Target, immunity protein 68 from Bacteroidales (possibly a single domain of it): MELYIKKWWGNYIGGCDDSLLLLDYFGNQEQYNLELSKILSDIHLNVLLKEDSVNGGDVYFCIDESYEPHFDMAIDVVIDLSAILLESIKNGEVNIEELDPNSEYSNFFSISTSKDDAMLLLSGLNKFINAPQEYELADFMDENELKELVDACKEMSSILTDCISQM

Starting nanobody: QVQLQESGGGLVQAGGSLRLSCAASGYLFRFYAMGWYRQAPGKEREFVAAISRRGDTDYADSVKGRFTISRDNAKNTVYLQMNSLKPEDTAVYYCAARASSLRDYAYWGQGTQVTVSS

In silico complex, binder last:
Amino acid sequence: MELYIKKWWGNYIGGCDDSLLLLDYFGNQEQYNLELSKILSDIHLNVLLKEDSVNGGDVYFCIDESYEPHFDMAIDVVIDLSAILLESIKNGEVNIEELDPNSEYSNFFSISTSKDDAMLLLSGLNKFINAPQEYELADFMDENELKELVDACKEMSSILTDCISQM
Amino acid sequence: QVQLQESGGGLVQAGGSLRLSCAASGYLFRFYAMGWYRQAPGKEREFVAAISRRGDTDYADSVKGRFTISRDNAKNTVYLQMNSLKPEDTAVYYCAARASSLRDYAYWGQGTQVTVSS
Repeated sequence: MELYIKKWWGNYIGGCDDSLLLLDYFGNQEQYNLELSKILSDIHLNVLLKEDSVNGGDVYFCIDESYEPHFDMAIDVVIDLSAILLESIKNGEVNIEELDPNSEYSNFFSISTSKDDAMLLLSGLNKFINAPQEYELADFMDENELKELVDACKEMSSILTDCISQM
Repeated sequence: QVQLQESGGGLVQAGGSLRLSCAASGYLFRFYAMGWYRQAPGKEREFVAAISRRGDTDYADSVKGRFTISRDNAKNTVYLQMNSLKPEDTAVYYCAARASSLRDYAYWGQGTQVTVSS
């Protein structure tokens, strides 16, 4: 199945090392149906979103006692997870192989969410859209690259807002 | 998408120094954490050093204080400065590019031999 998000995914969205780590999280899930609240809790993003402390926050997950990977930037996860949620909403499921053809994972999953949880994630995306230069991520991008990322995030945010309003 | 090529290996006497380089290609090099691993004959590959996109570093205990990892994003290059070399440092050294976790590397170089004679 072709990605709904294919026009955005694989460049500035879904195109960094944190993106691969997020897919590692999903690839290690045993359940097909995943709750957004659990995803946010597992990666420790829920507290950062509620406290408005995404920039500079510590996000990580645990597979077992010997493997506790940390993401480099929480904002990478907010952006990538927003895209993955949109894919799940639009296509009904997400195929990891379509997100990364080189992945060792071949599983599919679907994301279920409450309106409140989806709005929480969307709020993190919108804060980035409104003040992208305040995020450490901007230090790694030139002006044109950052504009392309923000414009893509704006398109995703508009579509997500409509999806959430219909819940 | 990232291709890695190591250089700078060779033969050096104990107490000496070497600087390894890892040239990377790909548009998104600055978006990857980079690392060095090594493998001696008959042993498992082991972590040496890593550097995040932001420049935060981590080292194996066996090399702390002797080795320094650095990156130059303008040159798409990662370096490993190895000082006070010991015969135990003899290994093939691999450059790797990766997600923020240092255990699951997506891209590997072919390796460069470092041999430290007593």

The site is strongly acidic. Target helices supply D17, D18, D76, E136 and E145, while loops supply D72 and less polar surface at C16, Y67, M73 and M141. The nanobody initially lays CDR1 along target residues 15 to 17, extends the CDR2 arginines toward the acids around D72, and rests CDR3 on Y67. Numbering runs sequentially along each chain, without an antibody scheme.

None of these binders has been made or assayed; all structures and binding effects are computed predictions. Each mutant is compared with its parent, the best design up to that point, and substitutions always refer to the binder.

The first mutant is R30P+A33L+S100G+R103S. In the parent, R30 bonds to the backbone of target F140 and pairs with E145, and the A33 backbone hydrogen-bonds to D17. S100 grazes target L21, and R103 lies against Y67. When these substitutions are introduced, predicted binding declines. No reliable pose emerges. Removing arginines from an acidic interface is a plausible cause, but the four changes cannot be separated.

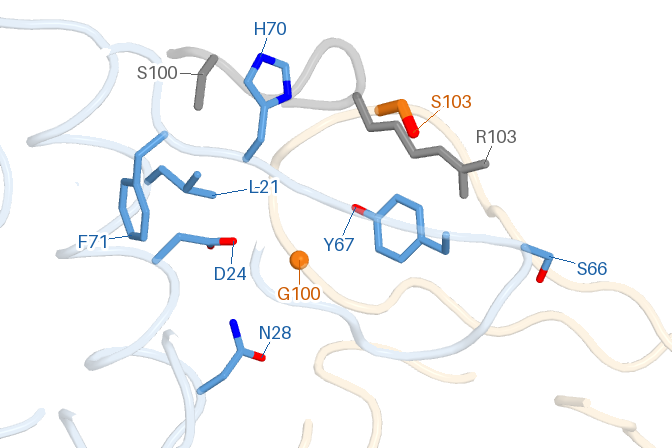
R103S and S100G near target L21, D24 and Y67, with old side chains in gray, new ones in orange and target residues in blue. Only one of the repeated predictions is pictured each time, with dashes for its possible hydrogen bonds; the text goes by what most predictions agree on, which may be fewer bonds.

R54M alters a CDR2 arginine that forms a salt bridge with target E136, bonds to the D72 backbone and lies against M73. For this mutant, the interface is predicted to bind worse, and its placement becomes uncertain. Methionine is long and flexible like arginine but lacks its charged, hydrogen-bonding tip, so packing alone is probably not enough here.

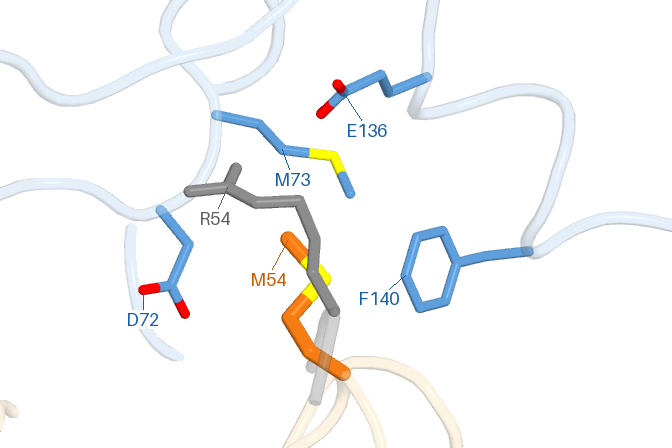
R54M with target D72, M73, E136 and F140.

Next comes R30N+F31K+Y32R+A99R. R30 holds target F140 and E145, while F31 sits against C16 and M141 and makes a backbone hydrogen bond with D17. Y32 leans on target D17, and A99 brushes D17 and L20. The computed effect on binding is detrimental, with no convincing pose. The mutant gains positive charge overall, which suggests that charge complementarity cannot replace the CDR1 contacts given up.

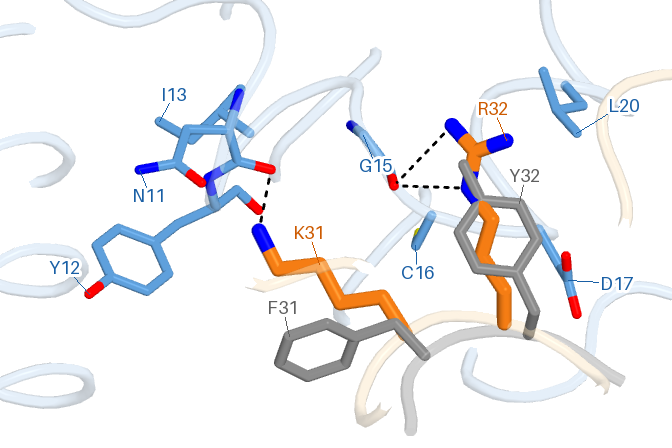
F31K and Y32R beside target Y12, G15, C16 and D17.

F31K is then tried alone, replacing the ring that meets target C16 and M141. Per the model, it probably lowers affinity. The binder again has no well-defined position. These sulfur-containing neighbors likely suit a broad nonpolar ring better than a thin, charged chain, however acidic the wider surface is.

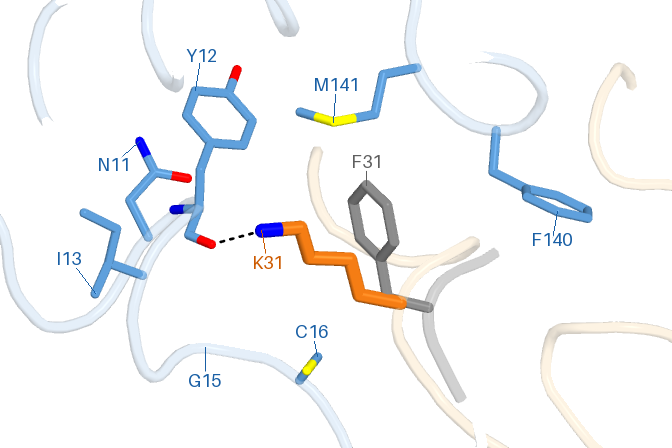
F31K among target Y12, C16, F140 and M141.

R54D reverses the charge of the residue that engages target E136, D72 and M73. With it in the parent, modelled binding declines, and no dependable pose is found. Aspartate is short and would bring a negative charge toward other acids. Together with R54M, this points to a need for the positive group itself.

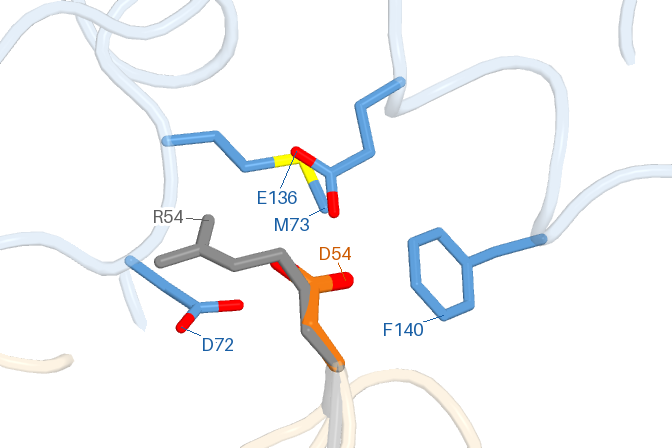
R54D, laid onto the parent's pose, near target D72, M73 and E136.

In L28I+A33G+L102N+Y107T, the old L28 rests on target G15 and the A33 backbone bonds to D17, while L102 and Y107 have no lasting contact. This mutant is predicted to bind better and becomes the parent.

The pose shifts. Binder N102 hydrogen-bonds to the backbone of target E104 and lies against that residue. G33 keeps the D17 bond, I28 only skims Y12, and T107 remains free. Binder Y32 gains packing on target G15, S100 on target N102, and S101 on L23, though R53 loses its salt bridge to D72. A firmer CDR3 hold may explain the gain, but no single substitution can be credited.

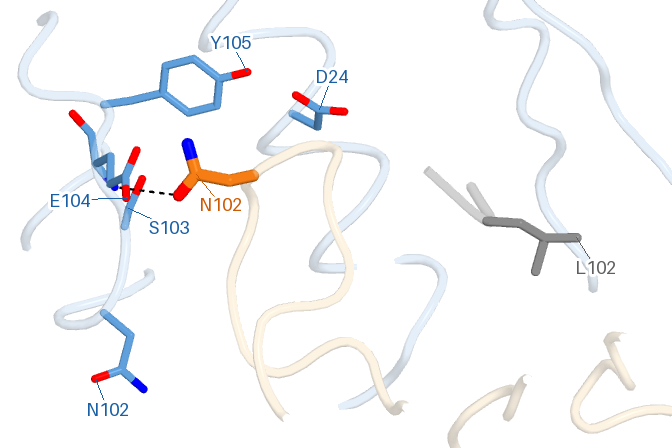
L102N, with the old binder laid onto the new pose, beside target N102, S103, E104 and Y105.

Y32I+R54Y+A99W+S100L touches all three CDRs. Y32 now bonds to the backbone of target G15 and covers G15, C16, D17 and L20, and R54 pairs with D58 and E136. A99 grazes target L20 and N102, and S100 sits against the latter. The predicted effect on binding is severely detrimental, leaving no credible pose. Losing R54 fits the earlier declines, and the extra bulk in CDR3 may add crowding.

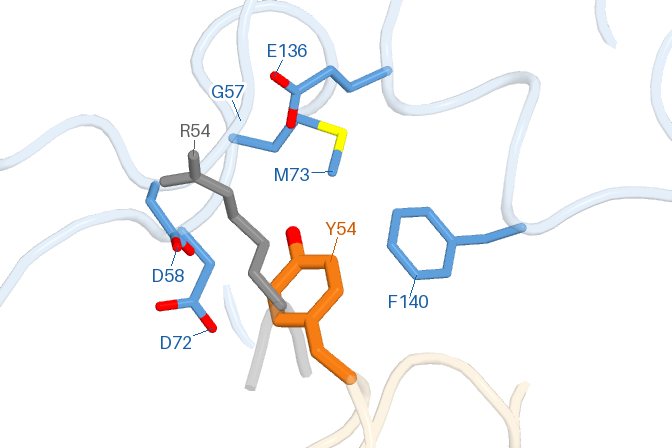
R54Y with target D58, D72, M73 and E136.

R103T replaces an arginine that, in this pose, pairs with target D64 and lies on Y67. The model indicates that affinity probably drops. T103 makes no lasting contact and binder S101 leaves target L23, although R30 gains packing on F140. Threonine seemingly lacks both the reach and the charge to hold this side of the site.

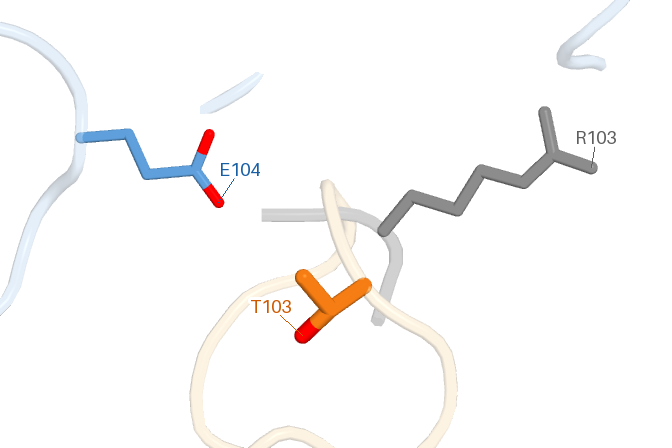
R103T, with the old binder laid onto the new pose, and target E104.

G33Q+R53K+R54I+D56T centers on CDR2. G33 bonds to target D17, and R53 pairs with D18 and D76 while lying against C16, D72 and M73. R54 bridges target D58 and E136, and D56 sits near the like-charged D58. When the four substitutions are introduced, predicted binding falls steeply and the pose is unresolved. Any relief of repulsion at 56 is apparently outweighed. Lysine offers fewer hydrogen bonds than arginine, but R53K cannot be judged apart from the changes at 33 and 54.

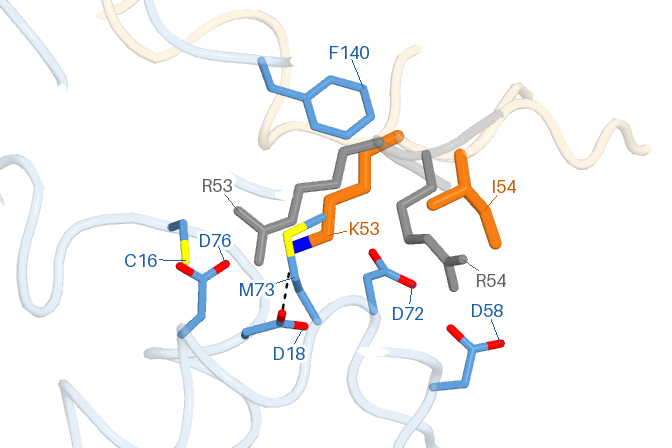
R53K and R54I among target D18, D58, D72, M73 and D76.

R30N+G33D+N102T+R103Q changes residues spread across the interface: R30 at target F140 and E145, G33 at D17, binder N102 at E104, and R103 at D64 and Y67. For this mutant, the interface is expected to bind far worse. No trustworthy pose results. It gives up arginines and adds an acid next to target D17, all probably unfavorable on so negative a surface.

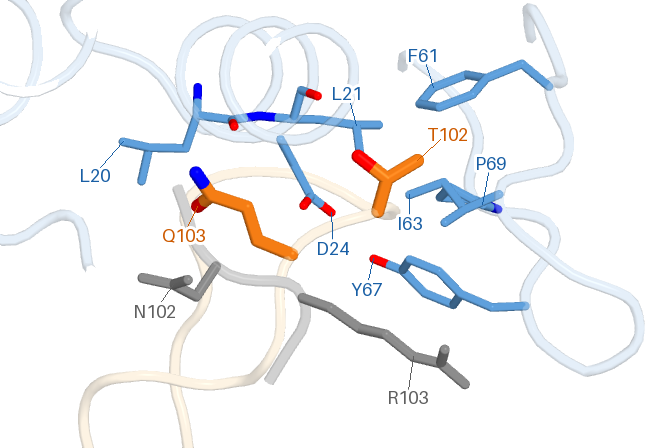
R103Q and N102T, laid onto the parent's pose, near target D24, I63 and Y67.

N102D swaps an amide for a carboxylate where the binder lies on target E104 and bonds to its backbone. The modelled effect on binding is unfavorable. The pose moves and D102 has no stable contact. Binder Y105 picks up target L20, but Y32 loses L20, S100 loses target N102, and S101 loses L23. The two side chains are nearly the same size, so the likely causes are the missing hydrogen-bond donor and repulsion from target E104.

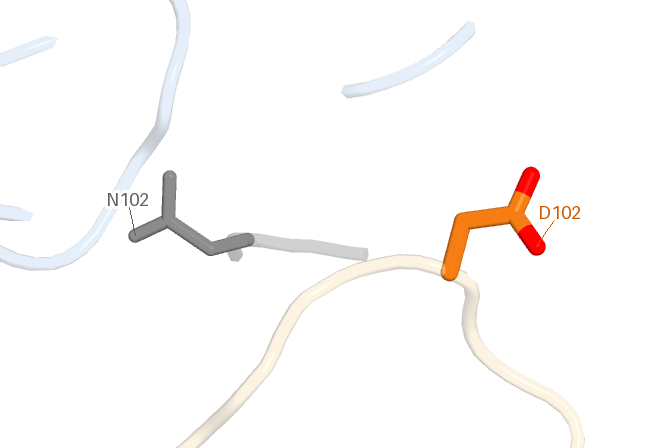
N102D, with the old binder laid onto the new pose and no target residue close enough to draw.

S100G removes the small side chain resting on target N102. According to the model, it probably weakens binding. G100 only brushes target L20, while binder Y32 loses packing on G15 and L20, and R98 also leaves L20. These wider losses suggest that glycine loosens a loop that positions its neighbors.

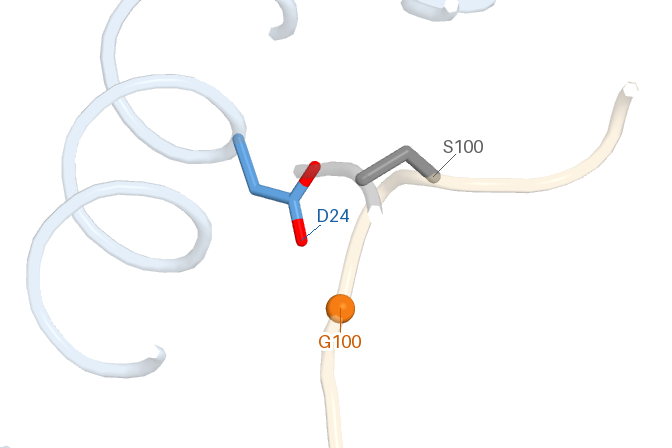
S100G, with the old binder laid onto the new pose, and target D24.

R98L+A99G+N102L+R103T reworks CDR3. R98 lies on target L20, A99 grazes L20 and target N102, binder N102 holds E104, and R103 engages D64 and Y67. With these substitutions, computed binding declines.

In the shifted pose, L98 and G99 merely skim the target around D17 and L20, and L102 and T103 make no lasting contact. Binder S100 loses target N102, and S101 loses L23 and its backbone bond to D100. R53 gains salt bridges with target D17 and D72, which apparently cannot make up for the weaker CDR3 hold.

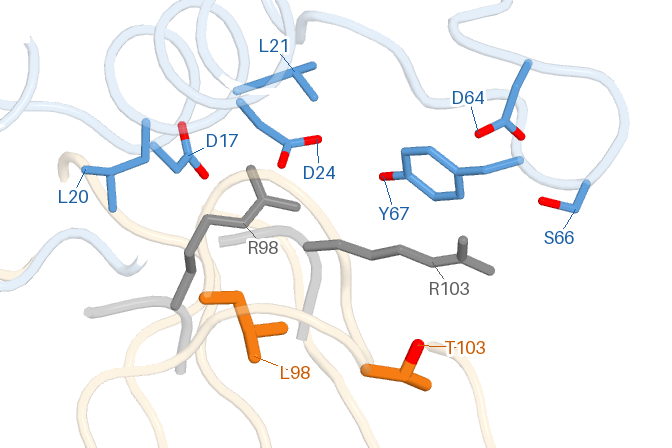
R98L and R103T with target L20, D24, D64 and Y67.

G33N adds a side chain where the binder backbone bonds to target D17. This mutant is predicted to bind far worse, with no settled pose. Alanine supported the bond in the starting design, so a little volume is tolerated. Asparagine probably crowds this close approach or disturbs the backbone shape.

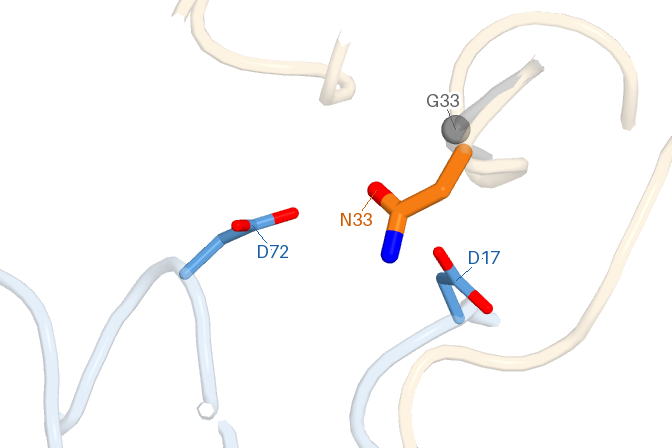
G33N, laid onto the parent's pose, beside target D17 and D72.

In S52T+R54G+S101L+R103Y, the old S52 grazes target D72, R54 pairs with D58 and E136, and R103 holds D64 and Y67. S101 lies on target L23 and hydrogen-bonds to D100 and S103. The predicted effect on binding is strongly detrimental, and no clear pose remains. Replacing either arginine alone has already been costly, and leucine cannot reproduce the hydroxyl bonds of S101.

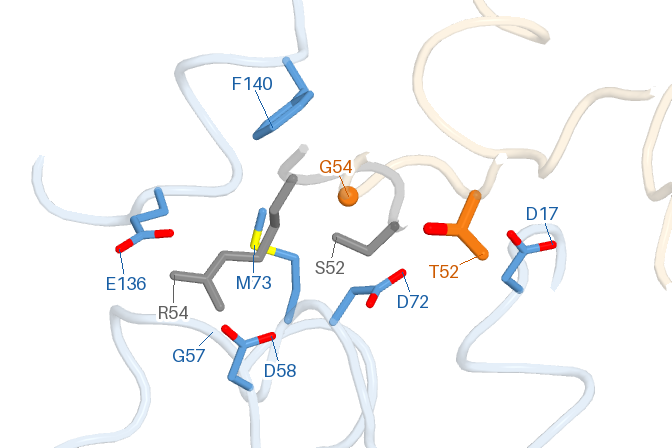
R54G and S52T near target D17, D58, D72 and E136.

A106Y enlarges a CDR3 residue that has no persistent contact with the target. Per the model, it probably boosts affinity, and the mutant becomes the parent. Y106 itself stays off the target. Binder R98 gains a salt bridge with target D24 and binder N102 gains packing on target Y105, while Y32 loses L20. The benefit seems indirect, perhaps through support of the loop's shape.

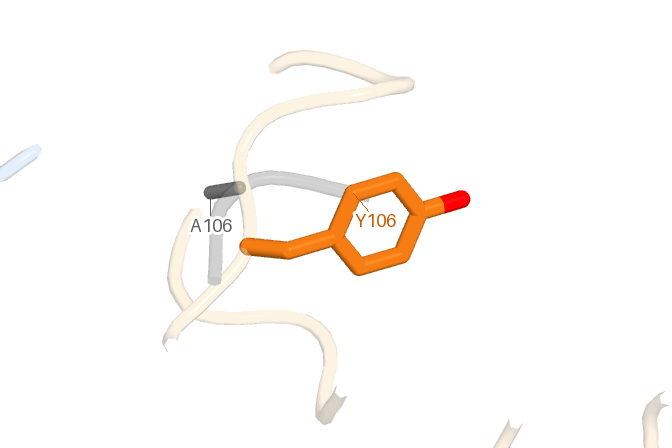
A106Y, with no target residue close enough to draw.

G33L+R53L+D56T+S101T changes G33 at target D17, R53 at D18 and D76, and D56 near D58. It also alters S101, which lies on target L23 and Y105 and bonds to D100 and S103. When these substitutions enter the parent, predicted binding declines sharply.

The binder shifts. L33 keeps the backbone bond to target D17, but L53 lies on F140 without the salt bridges, and T56 and T101 have no lasting contact. Binder I28 gains target G15 and C16, and F29 gains N11, while R30 loses F140 and E145, and F31 loses Y12. The lost polar anchors probably outweigh the new packing, though the blame cannot be divided among the substitutions.

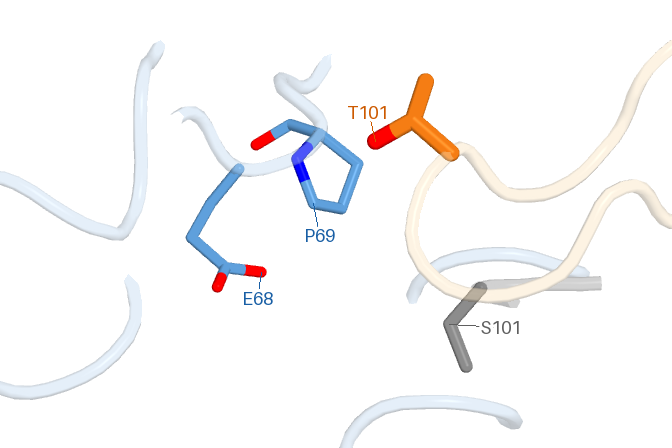
S101T, with the old binder laid onto the new pose, near target E68 and P69.

Y105K replaces a binder tyrosine that only brushes target N102. For this mutant, the interface is predicted to bind better, and the substitution is kept. K105 bonds to the backbone of target N102, lies along E104 and forms a salt bridge with it. A flexible cation likely suits this exposed acid better than the loosely engaged ring did.

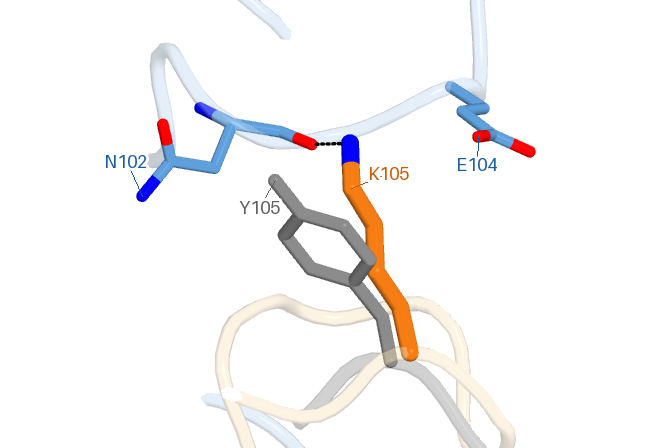
Y105K with target N102 and E104.

The best design overall carries L28I+A33G+L102N+Y105K+A106Y+Y107T: QVQLQESGGGLVQAGGSLRLSCAASGYIFRFYGMGWYRQAPGKEREFVAAISRRGDTDYADSVKGRFTISRDNAKNTVYLQMNSLKPEDTAVYYCAARASSNRDKYTWGQGTQVTVSS

It is predicted to bind far better than the starting nanobody, although confidence in its interface is only moderate.

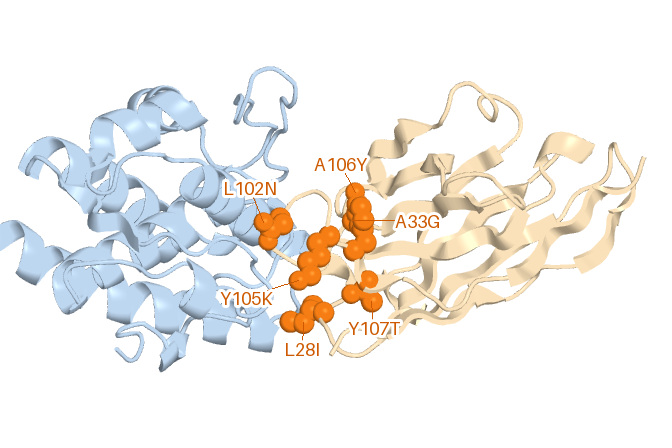
The final complex, with the target in pale blue, the binder in pale orange and side chains that differ from the start as orange spheres.

The predictions favor long, positive side chains placed at specific target acids. Single substitutions support binder R54 at target D58 and E136, R103 at D64 (it also reaches D24 in the final design), and K105 at E104. Binder R30 at target E145, R53 at D18 and D76, and R98 at D24 fit the same pattern, but are changed only in combinations.

In CDR1, the predictions favor a nonpolar ring at 31 against target Y12, C16 and M141, and a very small residue at 33, where the backbone bonds to D17. Binder Y32 covers the stretch from target G15 to D17, though it is never varied alone. In CDR3, small polar residues suit the target loop from D100 to Y105: serine at 100, serine at 101 (also never varied alone) and a neutral hydrogen-bond donor at 102. Tyrosine at 106 appears to help without touching the target.

The changes to avoid, on these predictions, are acids at 54 or 102, neutral replacements for R54 or R103, lysine at 31, bulk at 33 and glycine at 100. Added positive charge looks useful where it reaches an acid without displacing a contact the binder already relies on.